Minibinder variants against a bovine galectin

A phenylalanine in a loop of this bovine galectin stands out in the site, because both contacting helices of a 70-residue minibinder rest against it. Every complex described here is modelled and every binding outcome predicted, with nothing measured.

Target sequence: MDCSPPGSSVHRISQPNPYQQSVSLAVGFMVKIMGNLESSCGKNPELVVDFCTGIEEDSDIAFHFRVYTNSMVVMNSFQKGGWQEEKRMFSDPFMPGQPFELRFLVLENEYKVFVNNESFCQFAHRLPLQSVKMLKVKGDTVLTSVDTF

Starting binder: MTIAEELRAIEPEIIAEFNKTNDFEDAKAQMNRLANAAARPEATRADKELLIEIMRSLNKFLREKRAEMQ

Predicted complex (target, then binder):
């Protein structure tokens, strides 16, 4: 916890602080995330957005959205200590170094995902949408805003 | 055949098929073969990292081919 004074061996590793926010989902609920994907030392940045059923680290994840830039996007759920069936997109609309807008719209049967105002993918509910209590955003991102509607 | 050996065998098959067909959408669809191999329960962290790098290589290849056809 102590931030390093000069002369210590601690180098700050650019690990973005996880963003966490309590949420209560209903049909029509929207999350809008604005930010930039930035890499350290030329590495490809990653982004993770989790819709979790609780505040605990071991809570189930109703919707896990993971971006491997220049590679793929993977979606899944985490239930009772195990990952489920992956849904994959082999396109990546995120441009490292440029601002992004990422939106999640909660619909009756699915999450609908938009990147930079373009429909990107959807993910059918595997857990009841009402079970989601926490939004987490982490990865190699500098967030400008996280708005819920 | 190990998962890594399978991944490395599938990549050139996708490239060879693309070179015959010039079908970008099919090449993208064939990437599921790679992802399915790396999704098996016995896949290691190294196997999954290899998958991600192969996907980057294929995306680069397809991007370059698309640029050649302008």
């Amino acid at each position: 916890m102590d931030c390093s004074p000069p002369g210590s061996s601690v180098h700050r590793i650019s690990q973005p602080n996880p963003y966490q926010q309590s949420v209560s989902l209903a049909v029509g609920f929207m999350v809008k995330i604005m930010g930039n994907l930035e890499s350290s030392c030329g590495k490809n940045p990653e982004l993770v957005v989790d819709f979790c059923t609780g505040i605990e680290e071991d809570s189930d994840i109703a919707f896990h959205f993971r971006v491997y830039t220049n590679s793929m996007v993977v979606m899944n759920s985490f239930q009772k200590g195990g990952w489920q069936e992956e849904k994959r997109m082999f396109s990546d609309p995120f441009m490292p170094g440029q601002p992004f807008e990422l939106r999640f719209l909660v619909l009756e049967n699915e999450y609908k995902v938009f990147v930079n105002n373009e429909s990107f993918c959807q993910f059918a509910h595997r857990l009841p949408l009402q079970s989601v209590k926490m939004l987490k955003v982490k990865g190699d991102t500098v967030l400008t805003s996280v708005d819920t509607f | 055949m190990t998962i890594a050996e399978e991944l490395r065998a599938i990549e050139p098959e996708i490239i060879a098929e693309f070179n015959k067909t010039n079908d970008f959408e099919d090449a993208k669809a064939q990437m599921n073969r790679l992802a399915n191999a790396a999704a098996r329960p016995e896949a290691t962290r190294a196997d999954k990292e290899l998958l991600i790098e192969i996907m980057r290589s294929l995306n680069k290849f397809l991007r370059e081919k698309r640029a050649e056809m302008q």

The binder's helix 2 meets that phenylalanine, F90, and the target's strand residue R88. Helix 3 lies across target Y68 to M72 and also reaches N44 and F90. Each candidate is built on the running best, initially the starting binder, and only changes that improve on it are carried forward.

It seems from the prediction that R to K at position 56 is unfavorable to binding. On helix 3, R56 lies against target N44, N70 and S71 and hydrogen bonds to the T69 backbone. Lysine keeps the charge but may lack the reach for that bond, though the candidate has no reliable pose to confirm this.

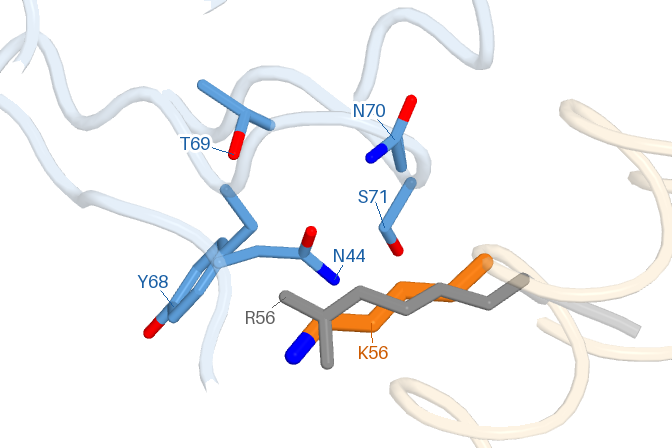
R to K at position 56, with the old side chain gray, the new one orange, and target N44 and Y68 to S71 blue. Throughout, dashed lines are the polar contacts of just the one model drawn; the text follows the consensus of the predictions, so the two can differ.

Where A to T at position 35 is made, predicted affinity slips. This helix 2 alanine sits against target R88. A branched side chain may crowd the spot, but the candidate's placement is uncertain.

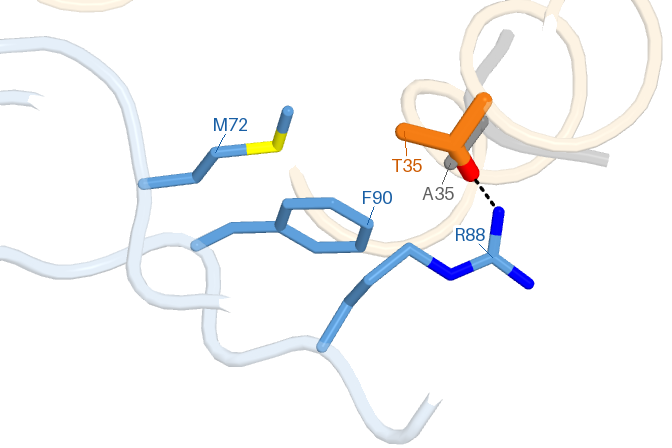
A to T at position 35, with target M72, R88 and F90.

Consider M to W at position 31 with R to Y at position 56. Relative to the running best, computed affinity is lowered. Bulky rings replace both the methionine touching target F90 and the arginine bonded to target T69. No dependable pose emerges, and neither change can be blamed alone.

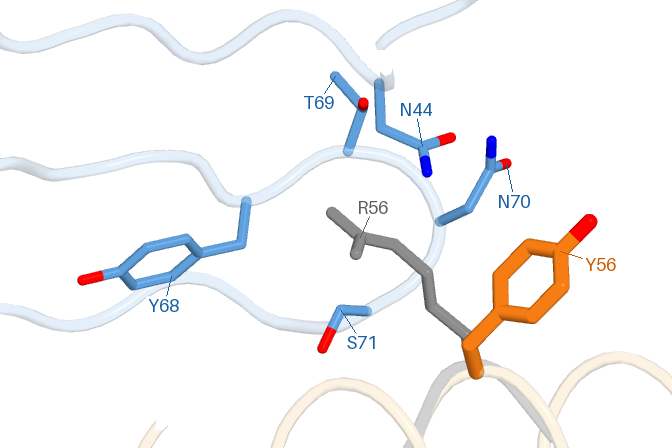
R to Y at position 56, overlaid on the earlier pose, with target N44 and Y68 to S71.

Carrying A to S at position 39, the binder is predicted to match the running best. The helix 2 alanine only grazes target R88, whereas serine hydrogen bonds to it. That bond may merely replace one with water, and alanine stays.

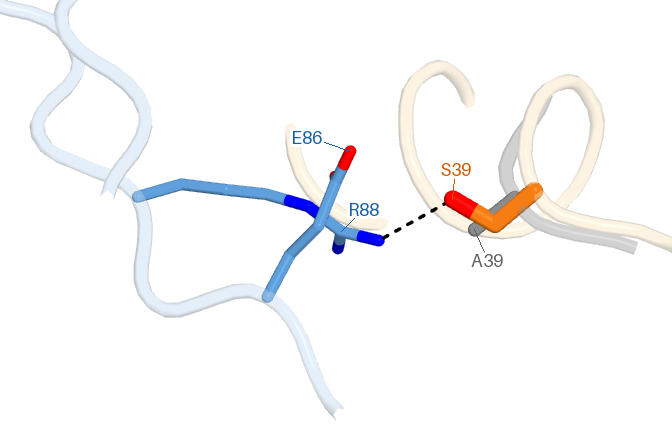
A to S at position 39, with target E86 and R88.

For N to W at position 32 with N to Y at position 59, the predicted outcome is a loss of affinity. Binder N32 rests on target F90, and N59 hydrogen bonds to the target backbone at N70 and S71. Large rings may fit these places poorly, but the pose is unresolved and their effects cannot be separated.

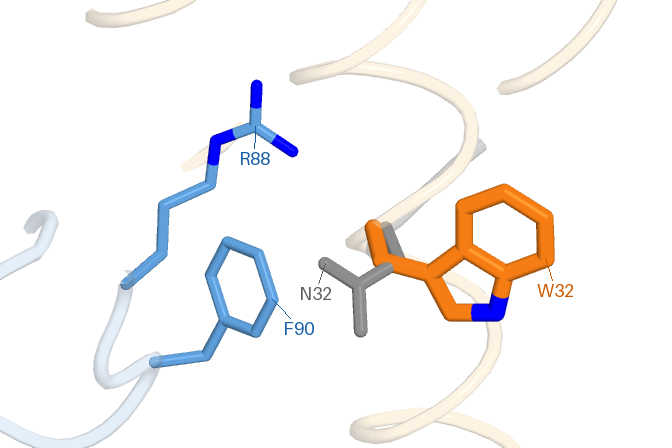
N to W at position 32, overlaid on the earlier pose, with target R88 and F90.

M to I at position 31, placed in the running best, seems unfavorable to modelled binding. The flexible methionine reaches from helix 2 to target F90. Isoleucine is shorter and branched and may not follow that path, although its contacts cannot be assigned.

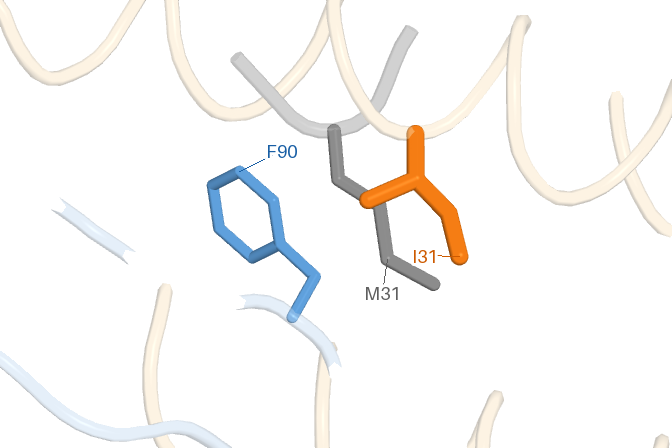
M to I at position 31, with target F90.

Where I to F at position 52 is made, expected affinity falls. On helix 3, I52 leans on target Y68 while its backbone hydrogen bonds to S71. A phenyl ring may be awkward beside that polar serine, but there is no trustworthy pose to inspect.

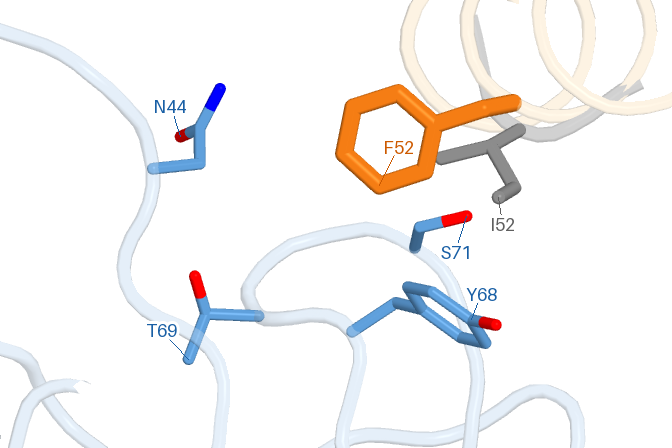
I to F at position 52, overlaid on the earlier pose, with target N44, Y68, T69 and S71.

Consider A to Y at position 35 with N to D at position 59. Predicted affinity is lowered, and the binder's placement is unclear. Tyrosine may be too large against target R88, while aspartate cannot donate hydrogen bonds to the target backbone at N70 and S71 as asparagine can. Either or both could be responsible.

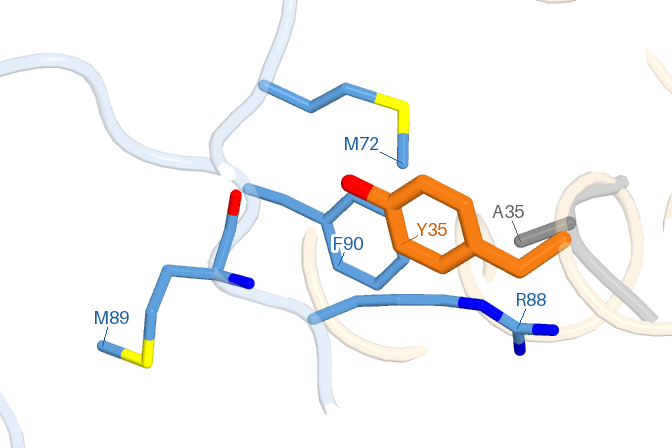
A to Y at position 35, overlaid on the earlier pose, with target M72 and R88 to F90.

With R to H at position 56, the binder is predicted to underperform the running best. Its pose is uncertain, but histidine is probably too short to cover target N44, N70 and S71 and reach the T69 backbone. Together with the lysine result, this suggests that arginine's length and forked tip both matter.

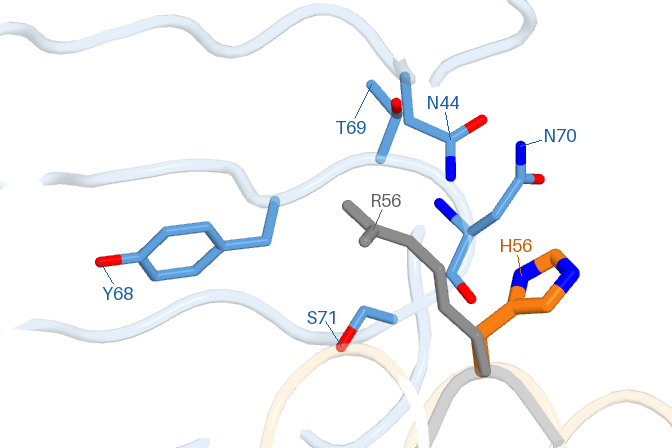
R to H at position 56, with target N44 and Y68 to S71.

For I to V at position 52, the predicted outcome is essentially unchanged affinity. Valine keeps the contact with target Y68 and the backbone hydrogen bond to S71, so isoleucine's extra carbon appears to add little. The change is not kept.

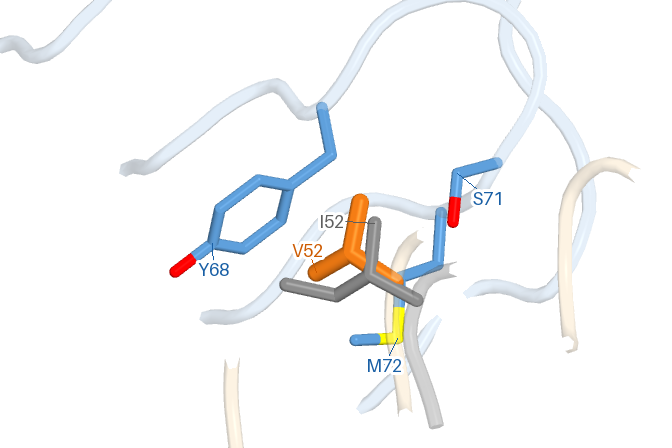
I to V at position 52, with target Y68, S71 and M72.

It seems that M to L at position 55 is highly favorable to predicted binding, and this candidate becomes the running best. Leucine on helix 3 touches the same target residues as methionine, S71, M72 and F90, and binder I52 now reaches M72 as well. The more compact, less flexible side chain may let the helix settle closer to this largely nonpolar patch.

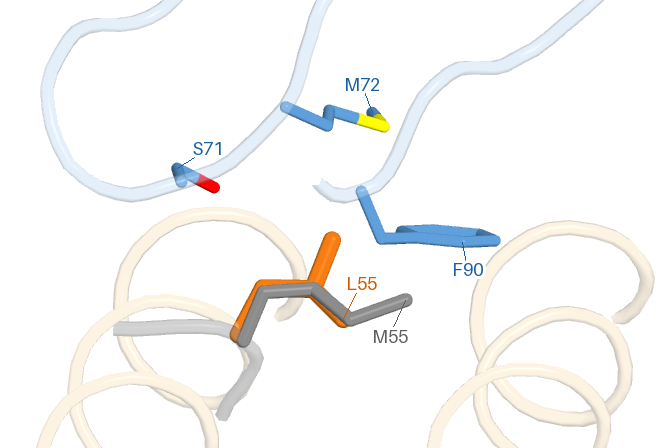
M to L at position 55, with target S71, M72 and F90.

Where N to E at position 36 is made, computed affinity slips. The helix 2 asparagine hydrogen bonds to target R88, but glutamate hardly meets it. Although the charges are complementary, the longer chain probably puts the carboxylate out of position.

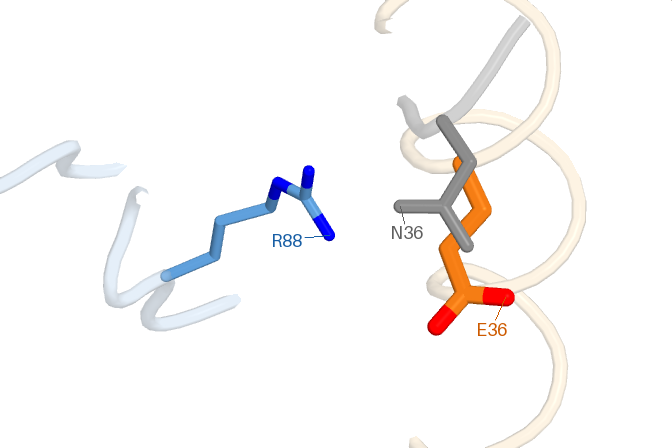
N to E at position 36, with target R88.

Consider N to T at position 59. Against the running best, modelled affinity is lowered. The hydrogen bonds from helix 3 to the target backbone at N70 and S71 disappear, threonine finds no lasting contact, and the binder adopts a different pose. The asparagine amide therefore appears to help fix the binder's orientation.

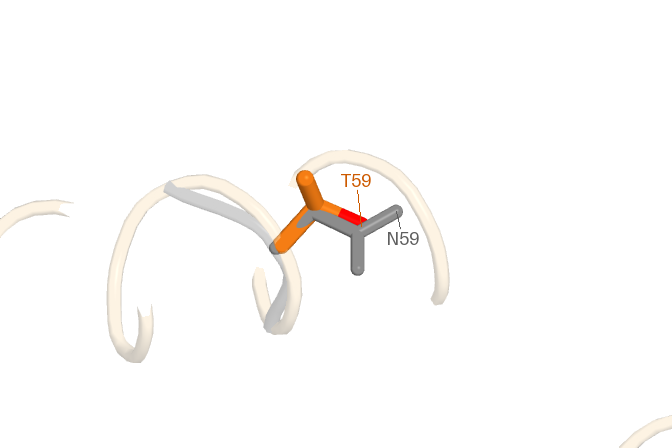
N to T at position 59, with the two binders superimposed.

Carrying M to L at position 31, the binder is predicted to fall far below the running best. Leucine does not hold methionine's contact with target F90, the pose shifts, and binder I52 loses target M72. As with isoleucine, a shorter branched chain seems unable to support this part of the interface.

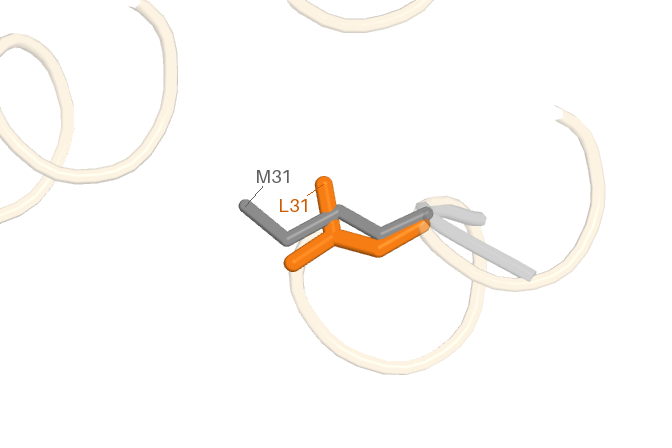
M to L at position 31, with the two binders superimposed.

For N to D at position 36 with R to E at position 45, the predicted outcome is a gain of affinity, and both are carried forward. Aspartate turns the hydrogen bond with target R88 into a salt bridge, adding charge at asparagine's length. Position 45, on helix 3, has no persistent target contact before or after. The salt bridge is the likelier explanation, but neither change is tested alone.

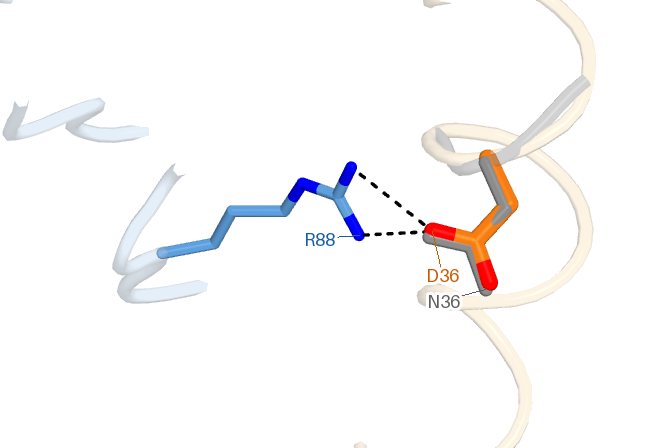
N to D at position 36, with target R88.

L to M at position 51 appears favorable to computed binding and joins the running best. Leucine on helix 3 only brushes target M72, while methionine packs against it. The longer, unbranched chain plausibly closes a small gap.

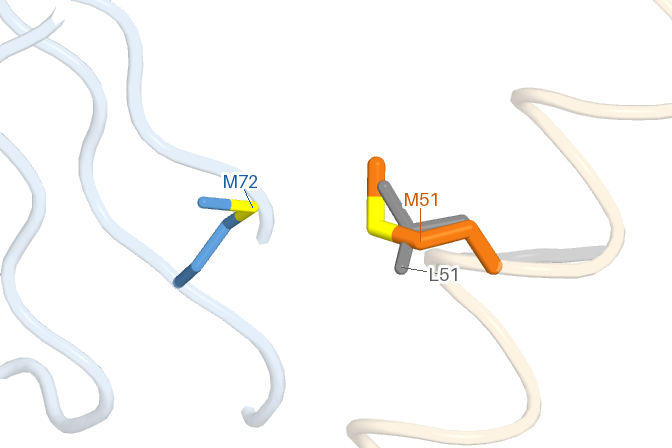
L to M at position 51, with the binders superimposed beside target M72.

Where I to H at position 52 is made, predicted affinity climbs, and the change is kept. Isoleucine offers nonpolar packing and a backbone bond to target S71. Histidine fits against Y68, S71 and M72 and hydrogen bonds to S71, while binder K28 gains packing on target F90. A small polar ring may suit this mixed surface better than phenylalanine, although that was tried in an earlier background.

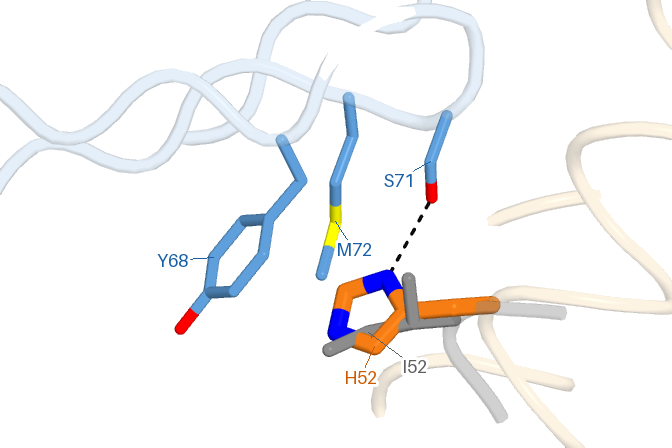
I to H at position 52, with target Y68, S71 and M72.

Consider N to E at position 32. Expected affinity is neither raised nor lowered appreciably, so asparagine stays. In the running best, this helix 2 residue already hydrogen bonds to target R88 and touches F90. Glutamate keeps the F90 contact and forms a salt bridge with R88, which may add little because binder D36 already pairs with that charge.

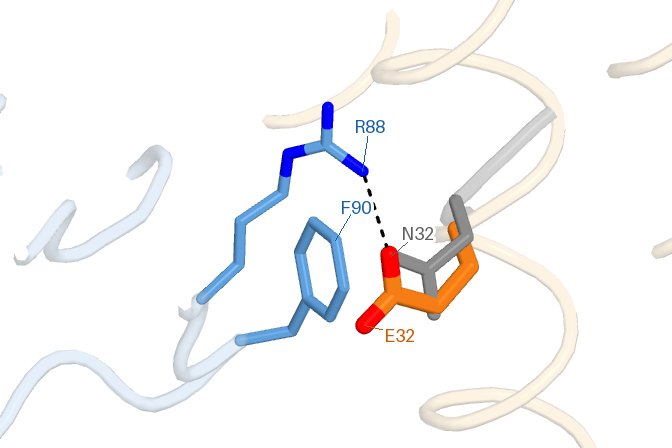
N to E at position 32, with target R88 and F90.

With M to F at position 31, the binder is predicted to roughly equal the running best, and methionine is retained. Both side chains lie against target F90. Phenylalanine presumably has the reach that leucine and isoleucine lack.

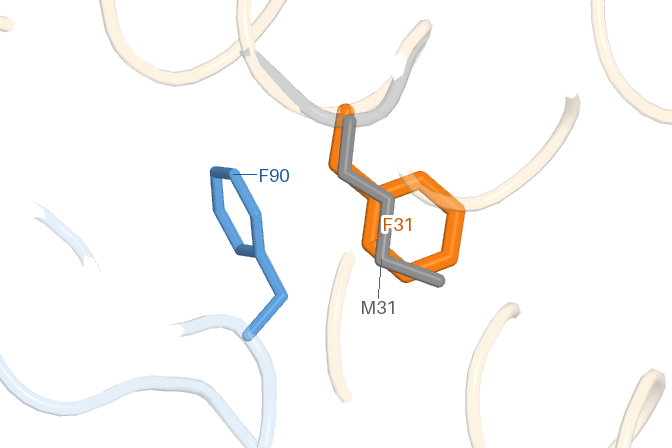
M to F at position 31, with target F90.

The best design overall carries D36, E45, M51, H52 and L55. It is predicted to bind far better than the starting binder, and its interface is modelled with confidence.

Final binder: MTIAEELRAIEPEIIAEFNKTNDFEDAKAQMNRLADAAARPEATEADKELMHEILRSLNKFLREKRAEMQ

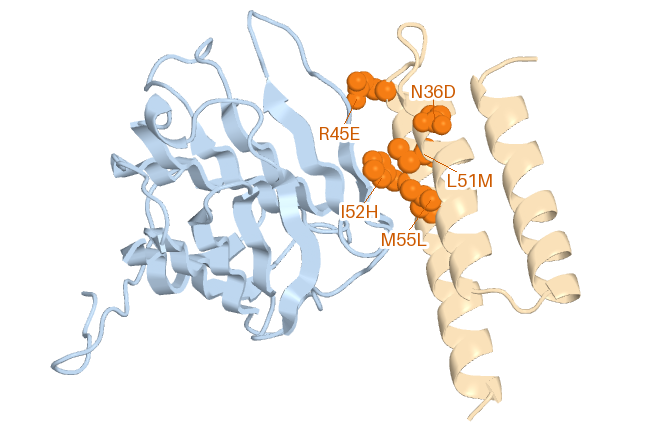
The final complex, with the target pale blue, the binder pale orange and side chains that differ from the start as orange spheres.

The predictions favor a closely fitted nonpolar center over target M72 and F90. On the binder, that means leucine at 55, the change with the largest gain, methionine at 51, and methionine or phenylalanine at 31. A small alanine at 35 fits against target M72, R88 and F90, while binder K28 and N32 also flank F90.

Around that center, they favor polar side chains of particular lengths: histidine at 52 against target Y68 and S71, and arginine at 56 and asparagine at 59 to bond with the target backbone from T69 to S71. Aspartate at 36, tested only alongside E45, pairs with target R88, and further bonds offered to that arginine from 32 or 39 bring no clear benefit. The predictions argue against leucine or isoleucine at 31, threonine at 35 or 59, glutamate at 36, phenylalanine at 52, and lysine or histidine at 56.